Side-chain changes in a minibinder against a ChrR-like cupin protein

The target is a ChrR-like cupin domain-containing protein from Anaerostipes.

Target sequence: MKEQKVVDVKRMDWFCRPTSTTGKMFGQKRLVEDPDMGMSIVMNRYPAGFTTERHRHPAAHGFYVLSGQIRSNDEYYGPGTVIWYEEGCIAEHGANAYEDLICLQISNKHFSIEYMDREMN

Starting binder sequence: FAGLSKEEKEALMEEVMDAMQEASNEYFKKNDEILAKIKAAAGDDERLAELFAERKALYDANLEFQMGQIAIYKELQQ

Predicted starting complex, target first:
């Protein structure tokens, strides 16, 4: 039997999670997670000045920018932008220096064991 | 943590998660206040440099706290 899932992000608190691989942190709200299929929808809040190292994505995923700007491969994109990284893409992303980035992250398949605590980049 | 029951360890793990959430809430509150000041300081390079340093100090302090709590959480899982 299938059930609907309703999540109101305005009623959730941001949770800071350090990454295990880079010693950096960002805020997250976990919205939809399916541990069996690996699909997830999370809302990320990257602090102003945040950036990851260049890395290979183990699964395809993407971002929808809600607020601020996402820096991806040396370009900045504002609200309303969708960026999709296919499996095996090399990427680097972060916020600008002045404002936090708020975005949805959508993953179509989960290969990360630590999806609740860590990013496997 | 030696001698704790499974139930006692789980209760302490919940306390760690609550502390991490409280620290996260304080971090974002203070971070929002600093970002508002950064926005208002547009064009004032000296003031911006001070605010960037303040935000970095806030970020680093929260990161250190969160990493410490994660270490405690992992020790309780053993």
């Amino acid at each position: 039997m299938k059930e609907q899932k309703v999540v109101d992000v305005k009623r959730m608190d941001w949770f800071c999670r350090p990454t295990s691989t880079t010693g950096k942190m960002f805020g997250q709200k976990r919205l939809v997670e399916d541990p069996d299929m690996g699909m997830s929808i999370v809302m990320n809040r990257y602090p102003a000045g945040f950036t990851t190292e260049r890395h290979r994505h183990p699964a395809a995923h993407g971002f929808y920018v809600l607020s601020g700007q996402i820096r991806s491969n040396d370009e900045y994109y504002g609200p309303g932008t969708v960026i999709w990284y296919e499996e095996g893409c090399i990427a680097e992303h972060g916020a600008n220096a002045y404002e936090d980035l708020i975005c949805l992250q959508i993953s179509n398949k989960h290969f990360s064991i630590e999806y609740m605590d860590r990013e496997m980049n | 943590f030696a001698g704790l029951s499974k139930e006692e360890k789980e209760a302490l793990m919940e306390e760690v998660m609550d502390a991490m959430q409280e620290a996260s809430n304080e971090y974002f509150k203070k971070n929002d206040e600093i970002l508002a000041k950064i926005k208002a300081a547009a064009g004032d390079d000296e003031r911006l440099a001070e605010l960037f340093a303040e935000r970095k100090a806030l970020y680093d302090a929260n990161l250190e706290f969160q990493m410490g709590q994660i270490a405690i959480y992992k020790e309780l899982q053993q």

All structures here are computed, and every effect on binding is a judgement drawn from the predicted interface, not a measurement.

Round 1. Gln77Glu changes a residue at the end of binder helix 2 that has no stable contact with the target. With this change, affinity will probably stay put relative to the parent, the best design so far and here the starting binder. Glu77 also stays clear of the target, so the added charge appears to have nothing to act on. The change is dropped.

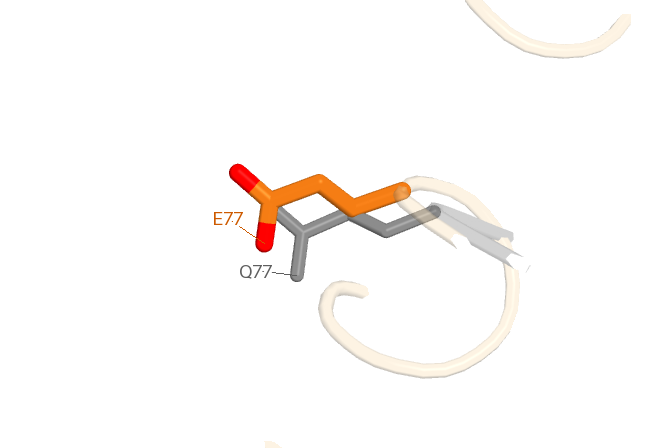
Gln77Glu, with the old side chain in gray and the new one in orange; target residues, blue in these close-ups, are too distant to be drawn. Only one of the repeated predictions is pictured each time, with dashes for its possible hydrogen bonds; the text goes by what most predictions agree on, which may be fewer bonds.

Round 2. Asn31Ala removes a helix 1 amide that hydrogen-bonds to target Asp100. It likely makes the binder neither tighter nor looser than the parent. Ala31 has no lasting target contact, and binder Met20 and Leu35 lose their packing on target Phe15 and Asp100, respectively. Binder Arg55 gains a hydrogen bond to the backbone of target Ala97. The asparagine's bond seems to be worth little, or its loss is offset. The parent is retained.

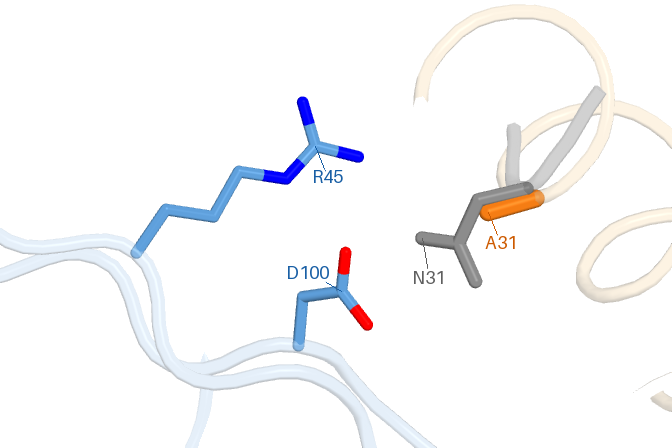
Asn31Ala beside target Arg45 and Asp100.

Round 3. Leu12Ala+Asp32Glu alters two helix 1 positions. Leu12 does not engage the target, while Asp32 forms a salt bridge with target Arg45 and lies near the like charge of target Asp100. If both changes are made, the binder is predicted to bind better. Ala12 remains out of contact, and Glu32 keeps the salt bridge and the acidic neighbor. Binder Tyr27 gains packing on target Pro47, and binder Arg55 bonds to the target Ala97 backbone. The longer acid may reach the arginine more comfortably, but neither change is tested alone. This variant becomes the parent.

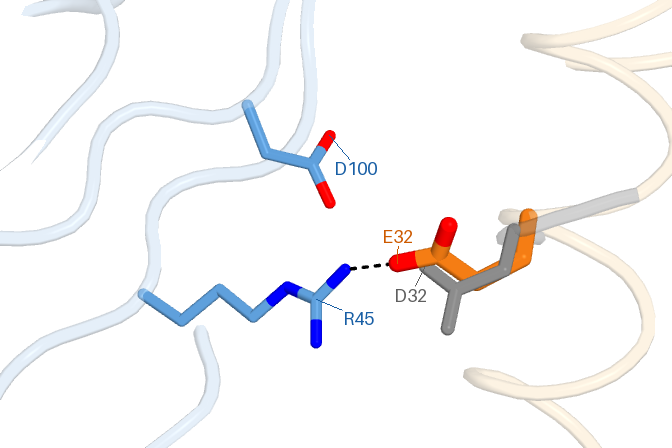
Asp32Glu with target Arg45 and Asp100.

Round 4. Met20Leu+Tyr27Phe changes two helix 1 residues: Met20 rests on target Phe15, and Tyr27 on target Cys16, Met25 and Pro47. With this pair, affinity will probably fall sharply. Leu20 still meets Phe15, and Phe27 keeps Met25 and Pro47 but not Cys16. Binder Gln21 loses its packing on Phe15, and the backbone bond from binder Arg55 moves from target Ala97 to Ala48. These modest shifts do not readily explain so large a drop, and either change could be responsible. Both are discarded.

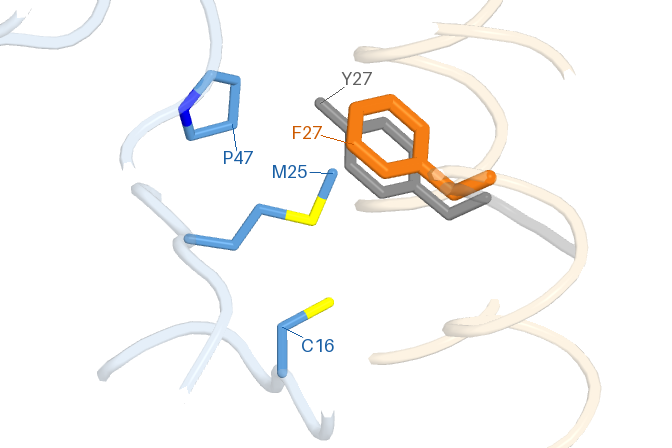
Tyr27Phe against target Cys16, Met25 and Pro47.

Round 5. Asp18Ile puts a branched hydrocarbon in place of a helix 1 acid that has no persistent target contact. It likely leaves binding about as tight as the parent's. Ile18 finds no partner either, so its hydrophobic surface presumably goes unused. Binder Gln21 and Tyr27 lose their packing on target Phe15 and Cys16, respectively, at no evident cost. The change is not kept.

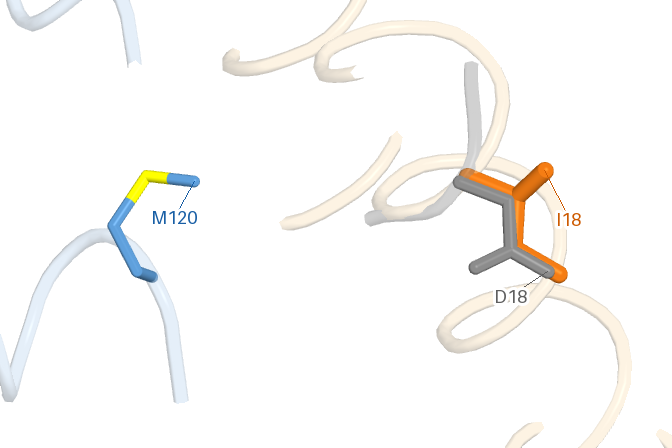
Asp18Ile, with target Met120 nearby.

Round 6. Asn31Gln lengthens by one methylene the helix 1 amide that hydrogen-bonds to target Asp100. If it is made, the binder is expected to bind the target better. Gln31 preserves the bond, binder Leu35 gains packing on target Ala48, and binder Ile38 reaches target Tyr98. Binder Glu32 is no longer close to the like charge of Asp100. Since alanine at position 31 is about as good as asparagine, the benefit may lie in a spacing that improves the neighboring contacts, more than in the bond itself. Gln31 is carried forward in the new parent.

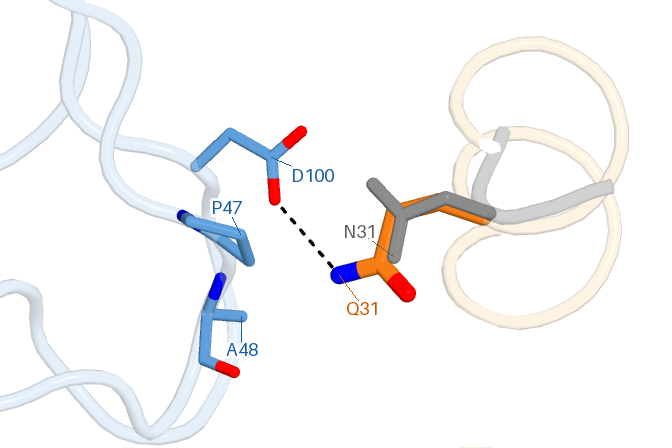
Asn31Gln among target Pro47, Ala48 and Asp100.

Round 7. Gln21Ile+Gln66Val replaces an amide on each helix. Gln21 hydrogen-bonds to the backbone of target Trp14 and touches target Phe15, while Gln66 lies on target Cys16 and Pro18. With both changes, affinity will probably stay about level. Ile21 gives up the bond and packs against target Asp13 and Phe15, and Val66 keeps only Cys16. Binder Asn25 gains a hydrogen bond to Asp13, while binder Tyr59 and Leu63 lose touch with target Phe50 and Gly23, respectively. Gains and losses may cancel, and the parent stands.

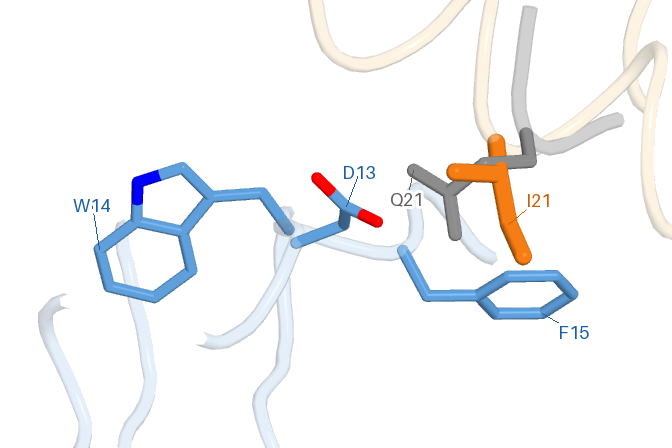
Gln21Ile beside target Asp13, Trp14 and Phe15.

Round 8. Gln77Glu is tried again on the current parent, where Gln77 still sits apart from the target. It likely makes the binder no tighter and no looser. Glu77 again forms no stable contact, consistent with this end of helix 2 lying outside the interface. The change is set aside.

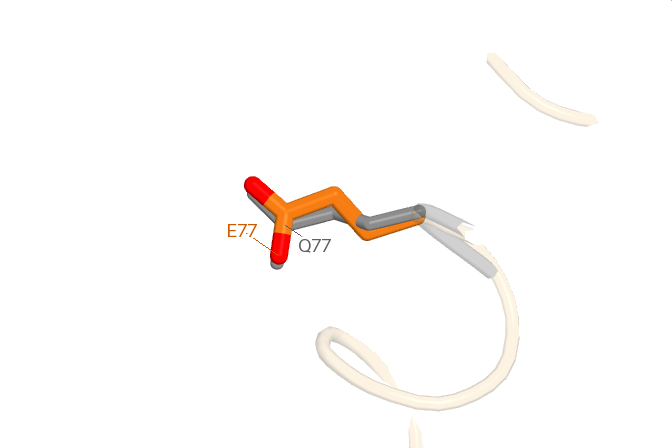
Gln77Glu, with no target residue near enough to draw.

Round 9. Leu63Phe enlarges a helix 2 side chain that packs against target Gly23, Lys24 and Met25. If it is made, the binder is predicted to bind about equally well. Phe63 covers the same residues, while binder Tyr59, Asn62 and Gln66 lose contact with target Phe50, Met25 and Pro18, respectively. The site seems to have room for a ring without rewarding the extra hydrophobic bulk. Leu63 stays.

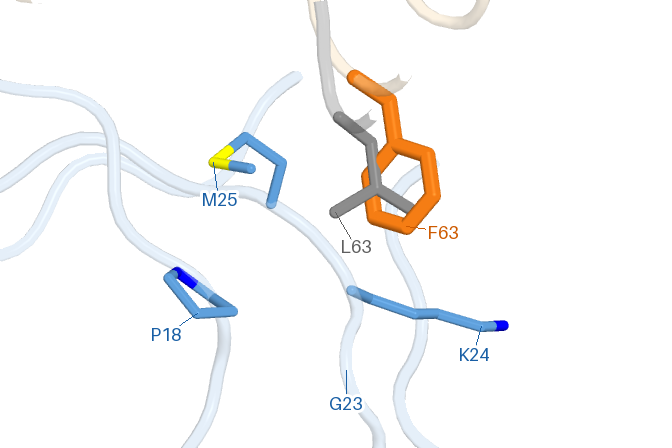
Leu63Phe over target Pro18, Gly23, Lys24 and Met25.

Round 10. Gln21Met replaces the helix 1 amide that bonds to the target Trp14 backbone and touches target Phe15. With this change, affinity will probably decrease greatly. Met21 packs against target Asp13 and Phe15 without the hydrogen bond, and binder Tyr59 loses target Phe50. Ile21 makes the same exchange in round 7, alongside Gln66Val, with no predicted penalty, so the missing bond is not a sufficient explanation. The Asn25 bond gained in that round may compensate, but this is uncertain. The change is rejected.

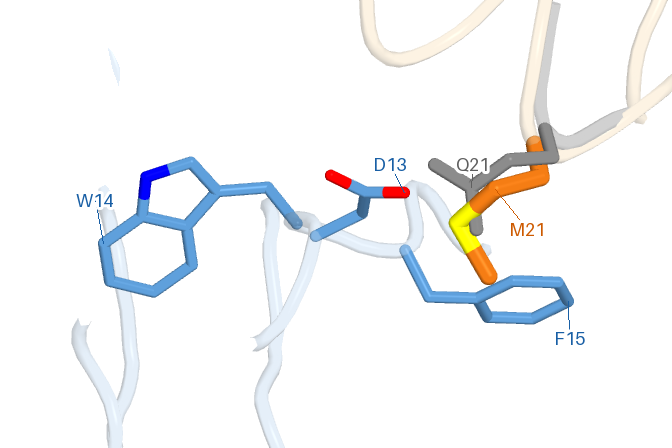
Gln21Met with target Asp13, Trp14 and Phe15.

Round 11. Arg55Glu reverses the charge of a helix 2 residue that lies against target Ala48 and hydrogen-bonds to the backbone of target Ala97. It likely makes the binder far looser than the parent. The prediction yields no reliable bound arrangement, so new contacts cannot be assigned. Glutamate is shorter and cannot donate a hydrogen bond to a backbone carbonyl, which plausibly removes an anchor on these target loops. Arg55 is retained.

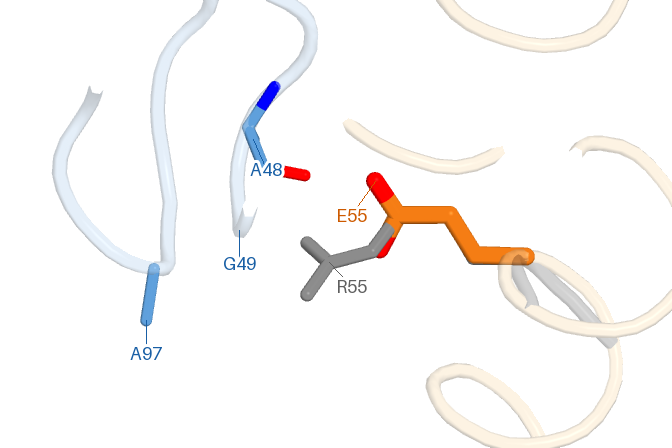
Arg55Glu laid onto the parent's pose, with target Ala48, Gly49 and Ala97.

Round 12. Ser24Leu replaces a small helix 1 residue that sits against target Phe15 and Cys16 and hydrogen-bonds to the Cys16 backbone. If it is made, the binder is expected to bind much worse. The complex can no longer be modelled with confidence. Leucine lacks the hydroxyl and is probably too bulky for a spot where the helix runs so close to the target strand. The parent is unchanged.

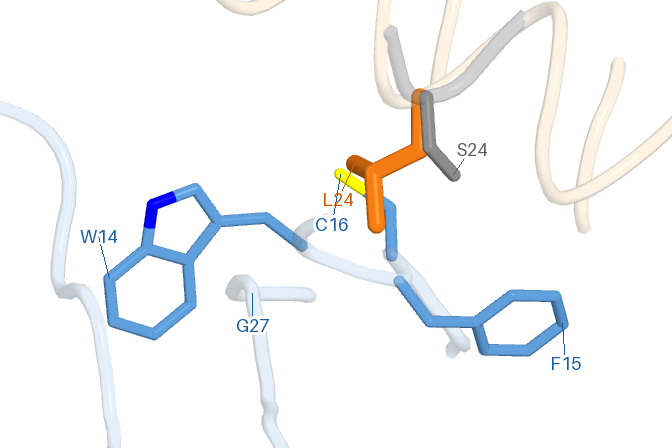
Ser24Leu laid onto the parent's pose, with target Trp14, Phe15, Cys16 and Gly27.

Round 13. Phe28Asn swaps a small amide for the helix 1 ring that packs against target Trp14, Cys16, Gly27 and Arg45. With this change, affinity will probably drop steeply. Asn28 hydrogen-bonds to Arg45 and the Trp14 backbone, but the binder shifts on the target. Binder Tyr27 leaves target Pro47, binder Gln31 loses its bond to target Asp100, and the Glu32 salt bridge breaks, while binder Tyr73 picks up target Ile113. The ring probably fills the space over Gly27, which has no side chain, and holds the helix in register. Phe28 stays.

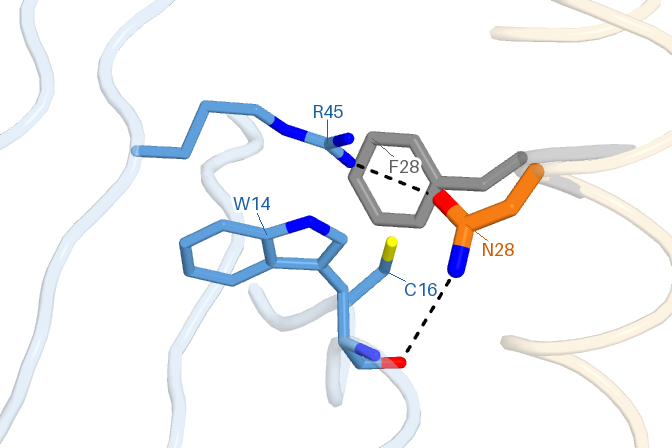
Phe28Asn with target Trp14, Cys16 and Arg45, the parent laid onto the variant's pose.

Round 14. Gln31Tyr+Tyr59Trp enlarges a residue on each helix. Gln31 hydrogen-bonds to target Asp100, while Tyr59 bonds to the target Met25 backbone and packs against target Met25, Pro47 and Phe50. The pair likely makes the binder much looser. Tyr31 keeps the Asp100 bond, adds a bond to the target Ala48 backbone and packs on Pro47 and Asp100, but Trp59 retains only packing on Met25. Binder Tyr27 loses Met25 and Pro47, and binder Leu35 loses Ala48. Crowding by the larger rings and loss of the Tyr59 hydroxyl are both plausible causes. Neither change is kept.

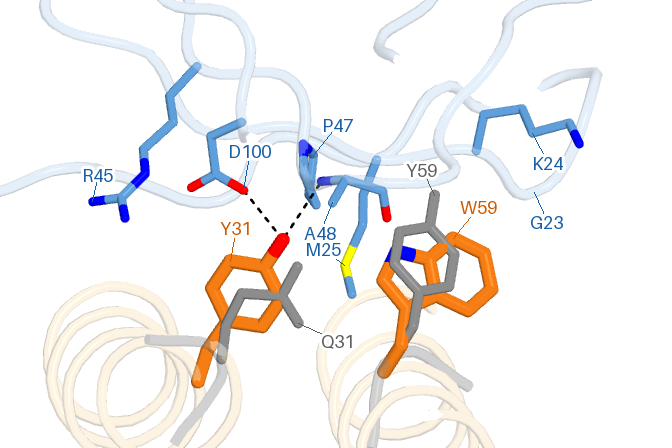
Gln31Tyr+Tyr59Trp with target Gly23, Lys24, Met25, Arg45, Pro47, Ala48 and Asp100.

Round 15. Glu32Leu+Leu35Met changes the helix 1 acid that pairs with target Arg45 and the nearby leucine that rests on target Ala48. If both are made, the binder is predicted to bind worse. Leu32 only grazes Arg45, whereas Met35 keeps Ala48 and extends to target Tyr98. The lost salt bridge is the likelier cause, although the two changes are not separated. The parent is retained.

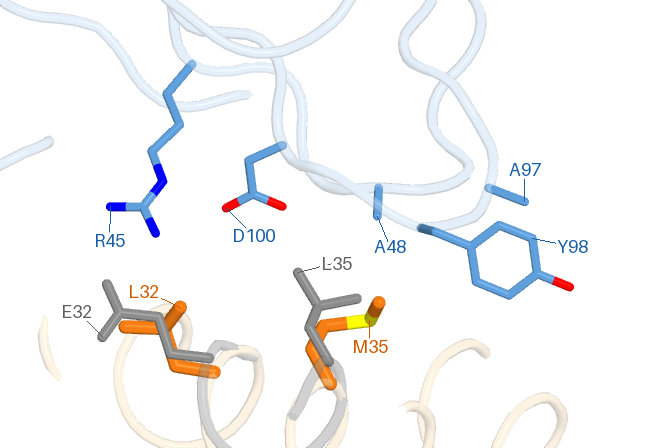
Glu32Leu+Leu35Met near target Arg45, Ala48, Ala97, Tyr98 and Asp100.

Round 16. Met20His+Phe52Pro alters opposite ends of the interface, where Met20 of helix 1 touches target Phe15 and Phe52 of helix 2 touches target Tyr98. With this pair, affinity will probably decrease markedly. No dependable binding mode emerges. Proline removes the aromatic contact and tends to disrupt a helix, while histidine brings a polar ring to a hydrophobic contact, so either could be at fault. Both are discarded.

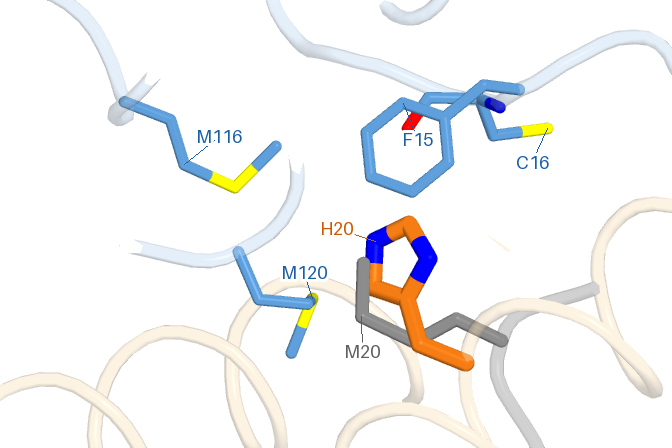
Met20His with target Phe15, Cys16, Met116 and Met120.

Round 17. Arg55Ala+Tyr59Met changes residues one turn apart on helix 2. Arg55 touches target Ala48 and bonds to the target Ala97 backbone, and Tyr59 bonds to the target Met25 backbone while contacting target Met25, Pro47 and Phe50. The pair likely makes the binder far looser than the parent. Its placement on the target becomes uncertain. Neither new side chain can supply the original hydrogen bond, and both offer less packing surface, but their shares of the loss are unknown. The parent stands.

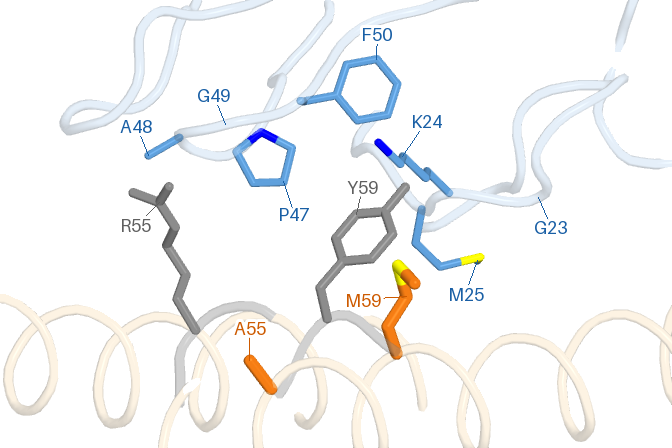
Arg55Ala+Tyr59Met with target Gly23, Lys24, Met25, Pro47, Ala48, Gly49 and Phe50.

Round 18. Tyr59Leu changes only the helix 2 tyrosine that lies against target Met25, Pro47 and Phe50 and bonds to the Met25 backbone. If it is made, the binder is expected to bind far worse. Again no trustworthy complex is obtained, this time from a change at position 59 alone. Together with the tryptophan and methionine variants, this suggests that hydrophobicity is not enough and that the site needs a ring of tyrosine's size, its hydroxyl, or both. Tyr59 is retained.

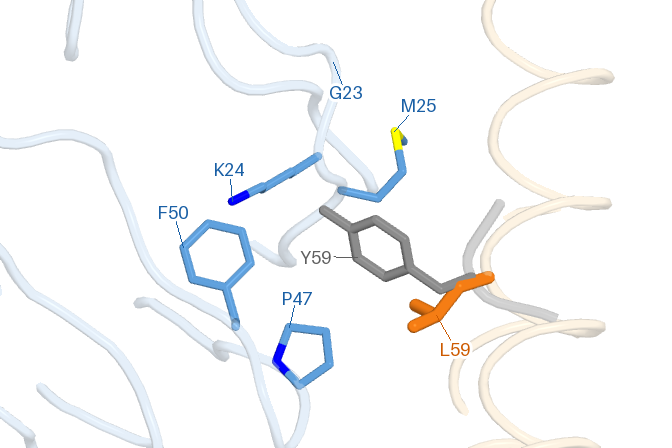
Tyr59Leu beside target Gly23, Lys24, Met25, Pro47 and Phe50.

Round 19. Leu63Gln puts an amide in place of the helix 2 leucine that covers target Gly23, Lys24 and Met25. With this change, affinity will probably increase. Gln63 still packs against Lys24 and Met25 and now hydrogen-bonds to the backbone at Gly23 and Met25. Binder Ser24 gains a bond to the target Trp14 backbone, and binder Leu35 and Gln66 gain contact with target Asp100 and Met25, respectively. Binder Tyr27 and Asn62 lose Met25, and binder Ile38 loses target Tyr98. The exposed backbone of this strand appears to favor a polar partner, which neither leucine nor phenylalanine provides. The change is kept.

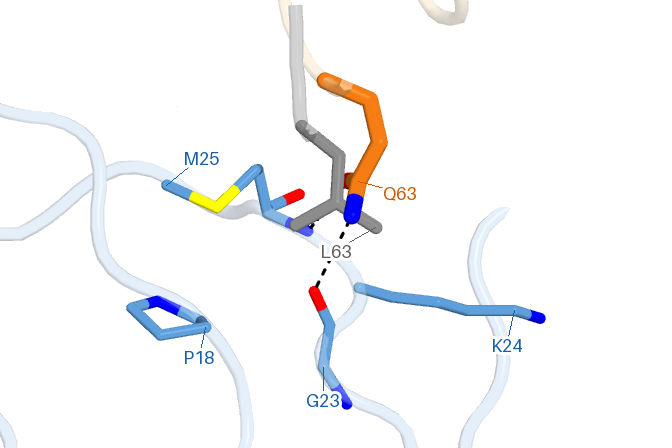
Leu63Gln over target Pro18, Gly23, Lys24 and Met25.

The best design overall carries Leu12Ala+Asn31Gln+Asp32Glu+Leu63Gln. It is predicted to bind far better than the starting binder, and its interface is modelled with confidence.

Final binder sequence: FAGLSKEEKEAAMEEVMDAMQEASNEYFKKQEEILAKIKAAAGDDERLAELFAERKALYDANQEFQMGQIAIYKELQQ

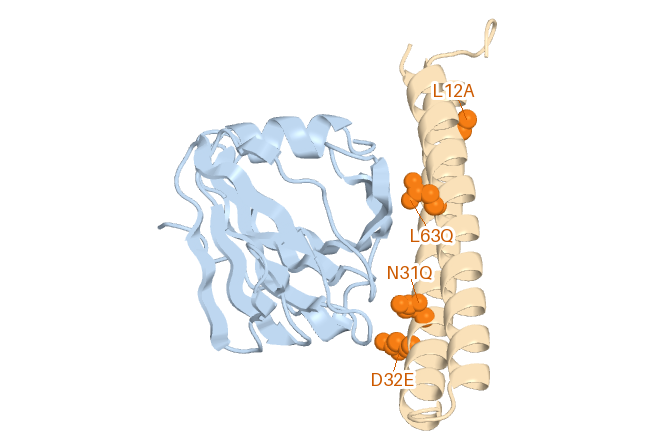
The whole final complex, with the target in pale blue, the binder in pale orange and the side chains that differ from the start as orange spheres.

The predictions favor a binder that pairs aromatic packing with hydrogen bonds to the target's backbone. On helix 1, they favor a small hydroxyl side chain at position 24, against the backbone of target Trp14 and Cys16, and phenylalanine at 28, over target Trp14, Cys16, Gly27 and Arg45. Glutamine at 31 suits target Asp100, and an acid at 32 suits target Arg45, though the evidence for the acid comes from paired changes. On helix 2, they favor arginine at 55 for the target Ala97 backbone, tyrosine at 59 for target Met25 and Pro47, and glutamine at 63 for the backbone of target Gly23 and Met25.

The changes to avoid, on these predictions, are leucine's bulk at binder position 24, a small polar residue at 28, an acid at 55, an aliphatic residue at 59 and methionine at 21. Binder Met20, Tyr27 and Phe52 are best left alone, although each is changed only as part of a pair. Added hydrophobicity at 18 or 63 and added charge at 77 bring no predicted gain. The clearest single-change gains come from glutamines placed within reach of the target's polar groups, with the aromatic anchors left intact.